Antibody variants against a YozE SAM-like domain-containing protein

The target is a YozE SAM-like domain-containing protein from Eubacterium.

Target sequence: MGEKVLFKEWLCARYSGDASYFGDLAKDVAEDKGFPDDGSADDFISYIESQGASEEALKVMSDAYALFMKGDN

Starting antibody Fv, numbered sequentially along each chain: VH: QVQLVQSGAEVKKPGASVKVSCKGSGYTFDGHYIHWVRQAPGQRLEWIGEILPGYSTTKYNQKFKGRVTLTVDISASTAYMELSSLRSEDTAVYYCARNMFIRSSVLSIWGQGTLVTVSS VL: DVVMTQSPLSLPVTPGEPASISCRSSQSLVNKYGNSFLNWYLQKPGQSPQLLIYGVSNRASGVPDRFSGSGSGTDFTLKISRVEAEDVGVYYCMQNLESPLTFGQGTKVEIK

The predicted pose of the binder on its target:
Amino acid sequence: MGEKVLFKEWLCARYSGDASYFGDLAKDVAEDKGFPDDGSADDFISYIESQGASEEALKVMSDAYALFMKGDN
Amino acid sequence: QVQLVQSGAEVKKPGASVKVSCKGSGYTFDGHYIHWVRQAPGQRLEWIGEILPGYSTTKYNQKFKGRVTLTVDISASTAYMELSSLRSEDTAVYYCARNMFIRSSVLSIWGQGTLVTVSS
Amino acid sequence: DVVMTQSPLSLPVTPGEPASISCRSSQSLVNKYGNSFLNWYLQKPGQSPQLLIYGVSNRASGVPDRFSGSGSGTDFTLKISRVEAEDVGVYYCMQNLESPLTFGQGTKVEIK
Repeated sequence: MGEKVLFKEWLCARYSGDASYFGDLAKDVAEDKGFPDDGSADDFISYIESQGASEEALKVMSDAYALFMKGDN
Repeated sequence: QVQLVQSGAEVKKPGASVKVSCKGSGYTFDGHYIHWVRQAPGQRLEWIGEILPGYSTTKYNQKFKGRVTLTVDISASTAYMELSSLRSEDTAVYYCARNMFIRSSVLSIWGQGTLVTVSS
Repeated sequence: DVVMTQSPLSLPVTPGEPASISCRSSQSLVNKYGNSFLNWYLQKPGQSPQLLIYGVSNRASGVPDRFSGSGSGTDFTLKISRVEAEDVGVYYCMQNLESPLTFGQGTKVEIK
């Protein structure tokens, strides 16, 4: 009996209104119907790389996932 | 909301230069590419180049190499395109556009365009 | 440079009828992951271009579902299932696999 918070849900709920790199990422992820519902950091990074993400966007995704895994935000 | 607002129309003589500004608002300016695209009367859209403001990293269409310079002023959230040695065939509407964050070459937000007229 | 070729270049339509626009590239637009890098823009009279479709078939935010894209490799199609008066303008395909980014000639859609 527990709730699992998925990275996509966490990111979009916490950052979609934020004026930051995580906010920019969250807005795009929320509107991307092809974005994986669940996965590892590598799954999400590989997805946006396959869609033409810049090195900078890949870094931001990696940082966001690291923060999610720490639970400190 | 995300917006790109460009400077006003310009009339120039051949051989002169023009500098068009593009001010971004409503997003993290230094994290998105600004692309520049032009459209001469009755012609297709033509990509000029791109700049990533945070790194001032540029890429240019080789057609314009040596005549175009892309720059930014991050504190003003403004990108600039300067085109030198103007000719009559440079008469066009010049657009700036911003990419989707996770898709660096998908031009999702466009400025209103700046008409540059080059005439004797 | 990748050459993008559209047909037809002019497309008069009656409101309510379908429309179809073809776009062909001079080389494959498929990246190493198997995704095609083809986009569609609409330029309404007196306006800037606006993104309609990215990645062949993904509608941009706010784009009505009467717009659909399909194709792969070098052959792509934009369809409007029922043209409305607000859909008039010039439609451009654009490839974003390779630099320089290149556009088709445009297809002018107008009410006849």

All structures and outcomes are predictions, judged by a computed interface score and untested by experiment.

The first variant has glutamine in place of heavy-chain Met100, which grazes target Asp28, and tyrosine in place of heavy-chain Ile102, which packs against target Asp28 and Ile48 and bonds through its backbone to Asp28 and Ala53. It is superior by the score and becomes the incumbent, the design on which further edits are made. Tyr102 keeps those contacts, extends the packing to target Leu25, Val29 and Ala53, and hydrogen-bonds to Asp32 and the Asp28 backbone. A ring with a polar tip plausibly suits this acid-rimmed hydrophobic patch. Gln100 gains no contact, but its contribution cannot be separated.

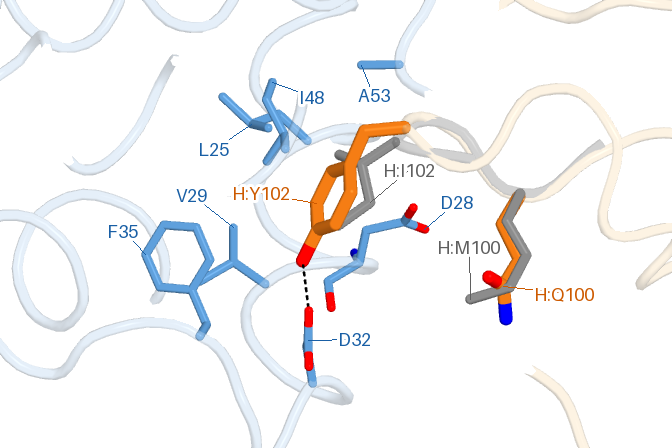
Heavy-chain Gln100 and Tyr102 near target Leu25, Asp28, Asp32 and Ile48, with old side chains gray, new ones orange and target residues blue. These views use one predicted model apiece and draw its polar contacts as dashes; the text follows the consensus of the predictions, so the two can differ.

The next variant puts arginine in place of heavy-chain Gln100, beside target Asp28, and asparagine in place of the extensively packed heavy-chain Tyr102. By the score it is far inferior. Arg100 forms a salt bridge with target Glu31, but Asn102 packs only against Asp28 and Ile48, the antibody shifts, and heavy-chain Thr28 loses its bond to target Ser20. The added charge pair apparently cannot offset these losses.

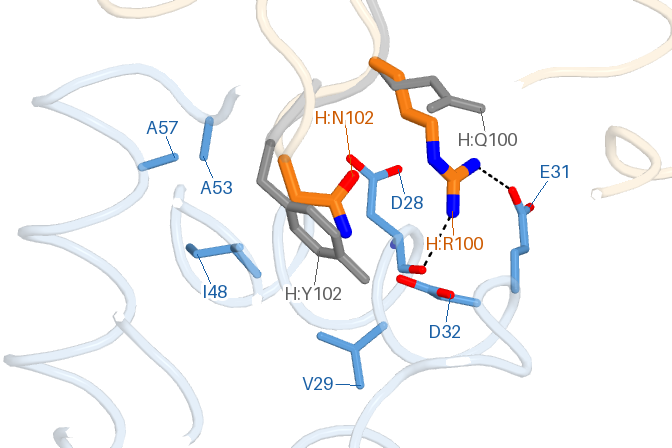
Heavy-chain Arg100 and Asn102 with target Asp28, Glu31, Asp32 and Ile48.

Leucine is then tried in place of light-chain Phe37, which rests on target Gln51 and Gly52, with phenylalanine in place of light-chain Tyr54, a framework residue grazing target Glu31. The variant is inferior. Leu37 makes no lasting contact while Phe54 remains marginal, so the missing ring at 37 is the likelier cause.

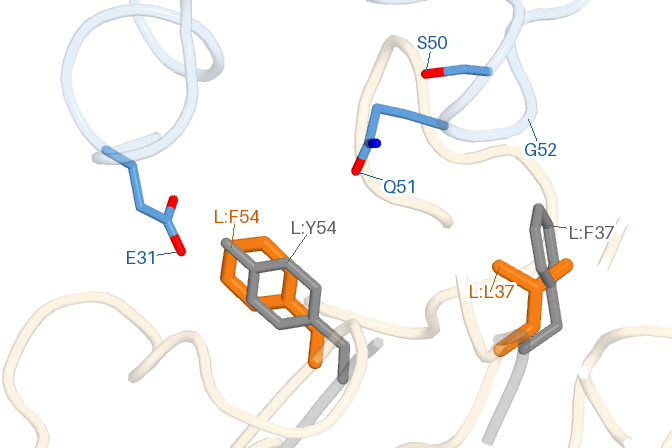
Light-chain Leu37 and Phe54 with target Glu31, Gln51 and Gly52.

Another variant combines phenylalanine in place of heavy-chain Tyr33, which brushes target Ser54, with tryptophan in place of heavy-chain Tyr102, the partner of target Asp32. It proves far inferior. The antibody cannot be placed reliably, so no new contacts can be read; tryptophan may be too bulky for the site.

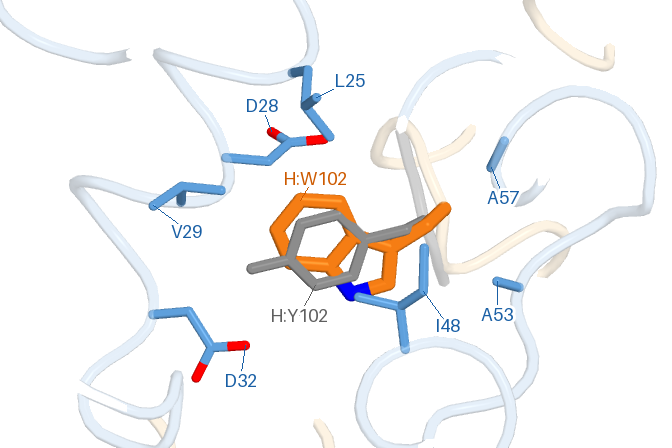
Tryptophan in place of heavy-chain Tyr102, with target Leu25, Asp32 and Ile48.

A single edit puts tyrosine in place of heavy-chain Phe101, which lies against target Asp24, Leu25, Asp28, Ala57 and Val60. The score makes this far inferior to the incumbent. The contacts are unchanged and do not explain the result, though burying a hydroxyl among hydrophobic side chains may be costly.

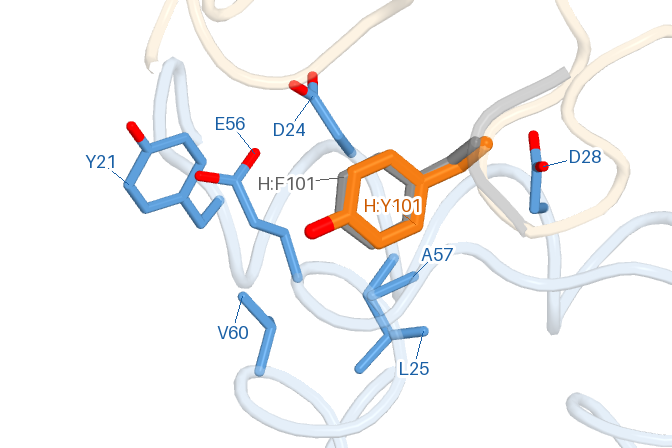
Tyrosine in place of heavy-chain Phe101, with target Leu25, Ala57 and Val60.

Lysine next stands in place of both heavy-chain Asp30, which hydrogen-bonds to target Tyr21, and heavy-chain Tyr55, which skims target Glu56. The score is about level, and the incumbent stays. Both lysines touch the target only lightly, while heavy-chain Phe101 gains packing against Tyr21. The original contacts seem dispensable or compensated.

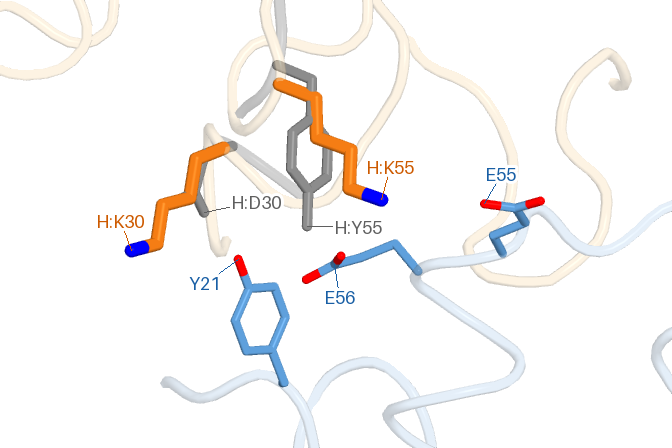
Heavy-chain Lys30 and Lys55 with target Tyr21, Glu55 and Glu56.

The following variant has arginine in place of both heavy-chain Thr28, which bonds to target Ser20 and Asp24 and leans on Tyr21, and heavy-chain Tyr102, which covers the patch around target Ile48. It is far inferior, and no dependable binding arrangement emerges. Positive charge near the target's aspartates appears to be no substitute for fit, although either edit could be responsible.

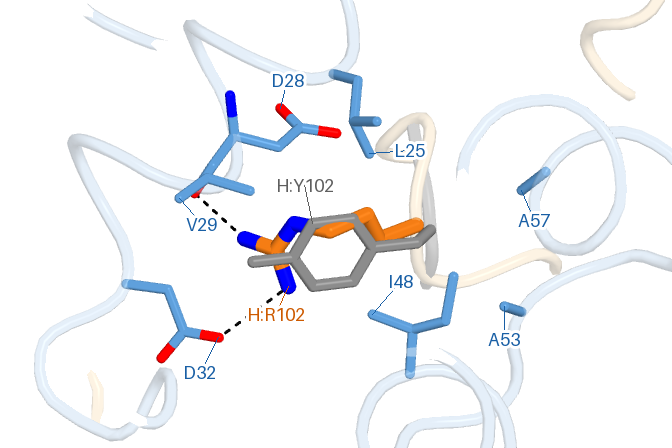
Arginine in place of heavy-chain Tyr102, with target Asp28, Asp32 and Ile48.

Threonine in place of heavy-chain Ser104, which hydrogen-bonds to the backbone of target Gly52, is paired with valine in place of light-chain Asn35, which hydrogen-bonds to target Ser50. This variant is superior by the score, and both edits pass into the incumbent. Thr104 retains the bonds and adds packing against target Ala53 and Ser54, while Val35 trades its bonds for packing against Ser50. Added nonpolar contact at either site may account for the gain.

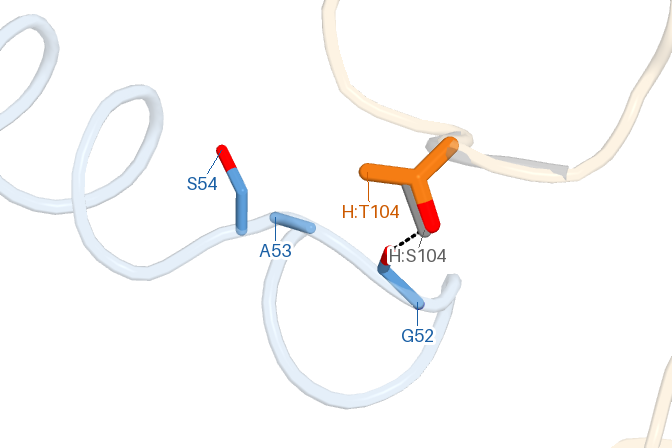
Threonine in place of heavy-chain Ser104, with target Gly52, Ala53 and Ser54.

Next comes isoleucine in place of heavy-chain Tyr102, which spans target Leu25, Val29 and Ile48, with glycine in place of heavy-chain Arg103, which forms a salt bridge with target Asp32 and hydrogen bonds with Tyr47 and Gln51. The result is far inferior, and the antibody's position is uncertain. Removing both partners of Asp32 probably contributes, and glycine may also loosen the loop.

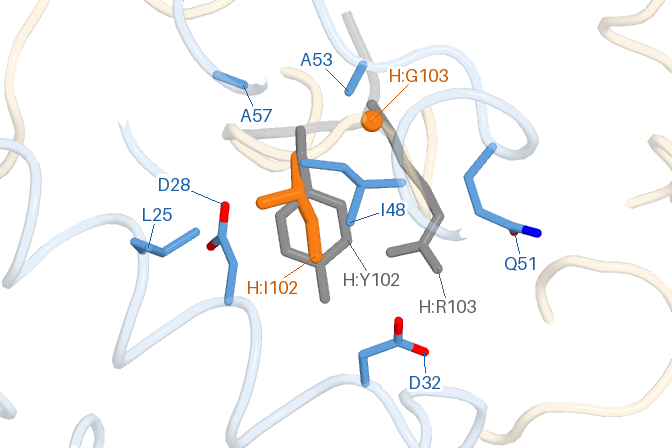
Heavy-chain Ile102 and Gly103 with target Asp28, Asp32, Ile48 and Gln51.

A further variant has valine in place of heavy-chain Asp30, bonded to target Tyr21, and histidine in place of heavy-chain Tyr55, now packed against target Glu56. It is comparable by the score and is not retained. Val30 scarcely reaches Tyr21, but heavy-chain Phe101 gains contact there, and His55 adds a hydrogen bond to Glu56. Again these positions appear tolerant.

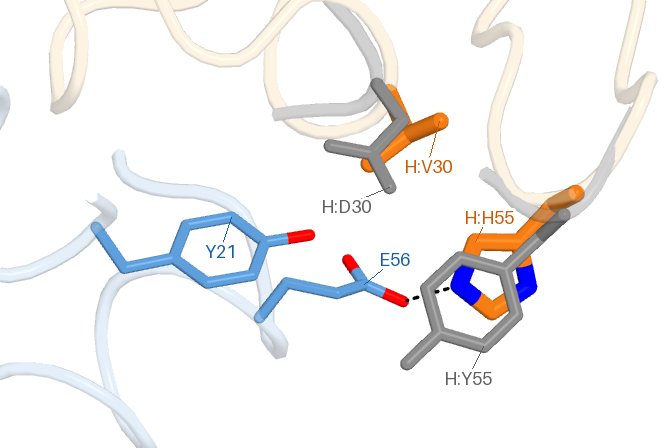
Heavy-chain Val30 and His55 with target Tyr21 and Glu56.

Lysine in place of heavy-chain Tyr55, against target Glu56, is then combined with arginine in place of heavy-chain Tyr102, bonded to target Asp28 and Asp32. By the score the pair is far inferior, and the modelled complex is unreliable. Lys55 is tolerated in an earlier pairing, so suspicion falls on Arg102, whose flexible, charged side chain may cover the hydrophobic patch poorly.

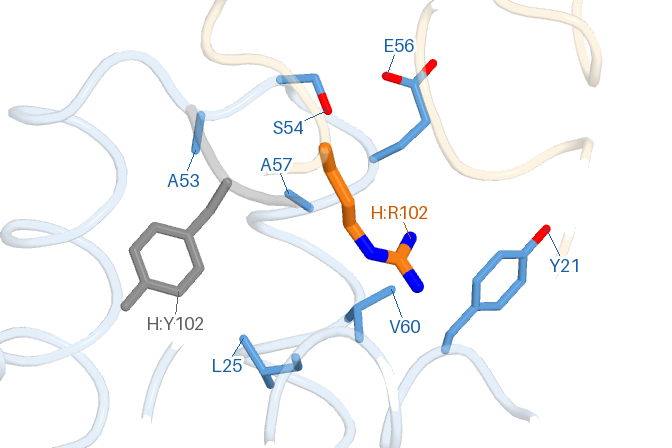
Arginine in place of heavy-chain Tyr102, overlaid on the incumbent's pose, with target Leu25, Ala53, Glu56 and Ala57.

Another pairing puts valine in place of heavy-chain Leu52, which grazes target Glu56, and glutamate in place of heavy-chain Tyr102, with its packing and bonds around target Asp28. It is inferior to the incumbent. Val52 has no stable contact, and Glu102 still reaches target Ile48 but loses Leu25 and Val29 and brings negative charge beside Asp28 and Asp32. Elsewhere, heavy-chain Tyr33 gains packing against target Ser54 and heavy-chain Thr104 leaves target Ala53. Repulsion and lost packing could explain the decline, though not why it is milder than with other replacements of Tyr102.

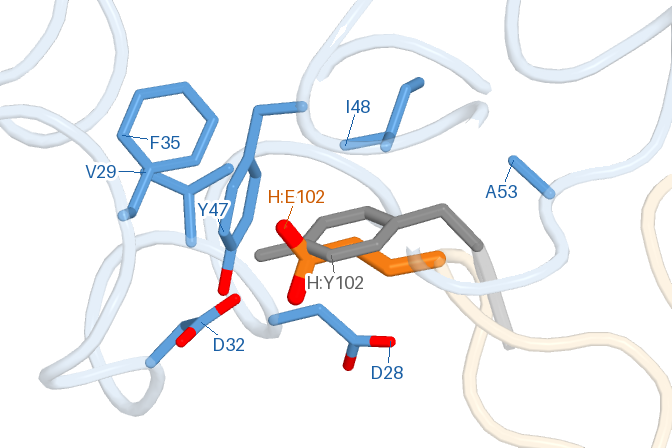
Glutamate in place of heavy-chain Tyr102, with target Asp28, Asp32 and Ile48.

Glycine is tried alone in place of light-chain Tyr33, which hydrogen-bonds to target Glu49 and lies across Glu49 and Ser50. The variant is inferior by the score. Gly33 holds no persistent contact, which suggests that the ring, its hydroxyl or both are useful here.

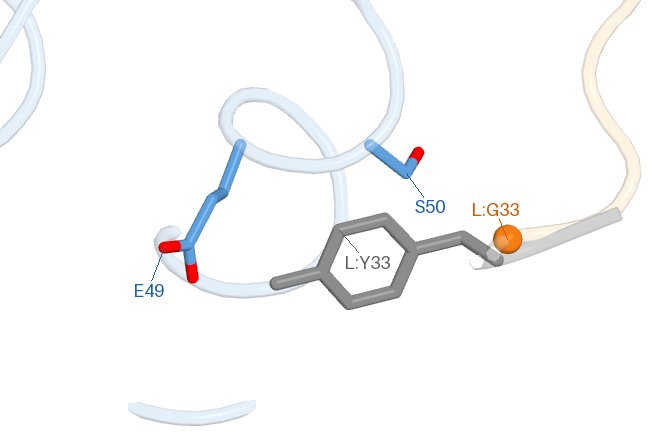
Glycine in place of light-chain Tyr33, with target Glu49 and Ser50.

Aspartate is tried alone in place of heavy-chain Leu52, at the fringe of target Glu56. It is superior and becomes the incumbent. The contacts give no clear reason: Asp52 sits near the like charge of Glu56, heavy-chain Tyr102 loses the bond from its own backbone to target Asp28, and heavy-chain Thr104 leaves target Ala53. Heavy-chain Tyr33 does settle against target Ser54, but it also does so in the inferior variant containing Val52.

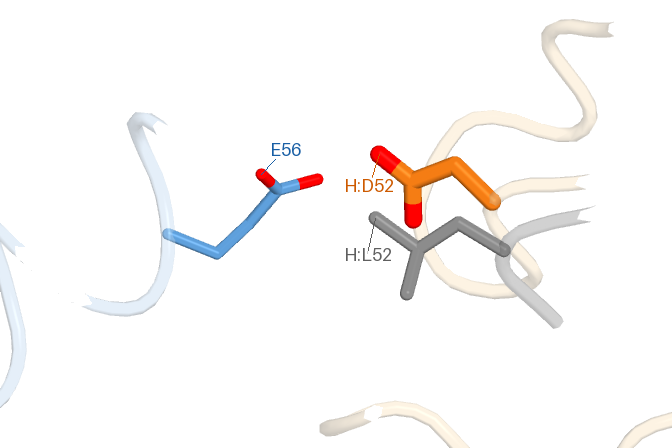
Aspartate in place of heavy-chain Leu52, with target Glu56.

The next variant restores leucine in place of heavy-chain Asp52, near target Glu56, and isoleucine in place of heavy-chain Tyr102, which reaches target Leu25, Val29 and Asp32. It is far inferior by the score. Leu52 packs against Glu56, but Ile102 misses those partners of the tyrosine, and packing is lost between heavy-chain Tyr33 and target Ser54 and between heavy-chain Phe101 and target Asp28. The fall exceeds the gain from Asp52 alone, suggesting that Tyr102 matters in itself.

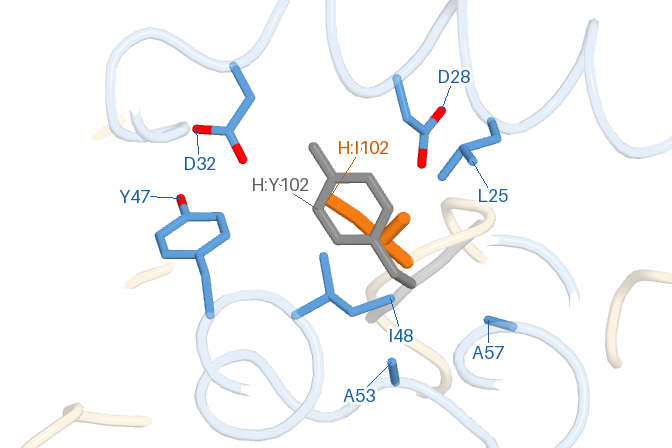
Isoleucine in place of heavy-chain Tyr102, with target Leu25, Asp28, Asp32 and Ile48.

The best design therefore carries heavy-chain Asp52, Gln100, Tyr102 and Thr104 with light-chain Val35. It is far superior to the start by the score, and its interface is predicted with confidence.

Final sequence: VH: QVQLVQSGAEVKKPGASVKVSCKGSGYTFDGHYIHWVRQAPGQRLEWIGEIDPGYSTTKYNQKFKGRVTLTVDISASTAYMELSSLRSEDTAVYYCARNQFYRTSVLSIWGQGTLVTVSS VL: DVVMTQSPLSLPVTPGEPASISCRSSQSLVNKYGVSFLNWYLQKPGQSPQLLIYGVSNRASGVPDRFSGSGSGTDFTLKISRVEAEDVGVYYCMQNLESPLTFGQGTKVEIK

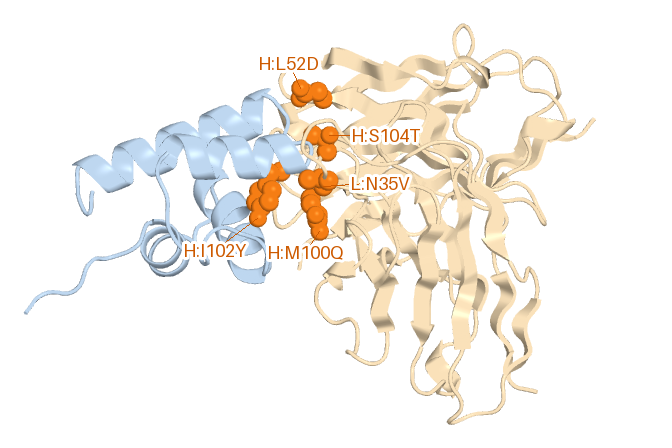
The final complex, with the target pale blue, the antibody pale orange and side chains that differ from the start as orange spheres.

Against this target, the predictions favor an interface centred on heavy-chain CDR-H3: phenylalanine at 101 against target Leu25, Ala57 and Val60, and tyrosine at 102 to cover Leu25, Val29 and Ile48 while bonding to Asp32. Evidence for that tyrosine comes from paired edits, as does support for arginine at heavy-chain 103 beside target Asp32, threonine at heavy-chain 104 against target Gly52, and valine at light-chain 35. Aromatic residues at light-chain 33 and probably 37 are favored along target Glu49 to Gly52. Aspartate is preferred to leucine at heavy-chain 52 for unclear reasons, while heavy-chain 30 and 55 accept varied side chains. The predictions argue against adding a hydroxyl to heavy-chain Phe101, exchanging heavy-chain Tyr102 for a smaller, bulkier or charged residue, and removing the light-chain rings that lie on the target.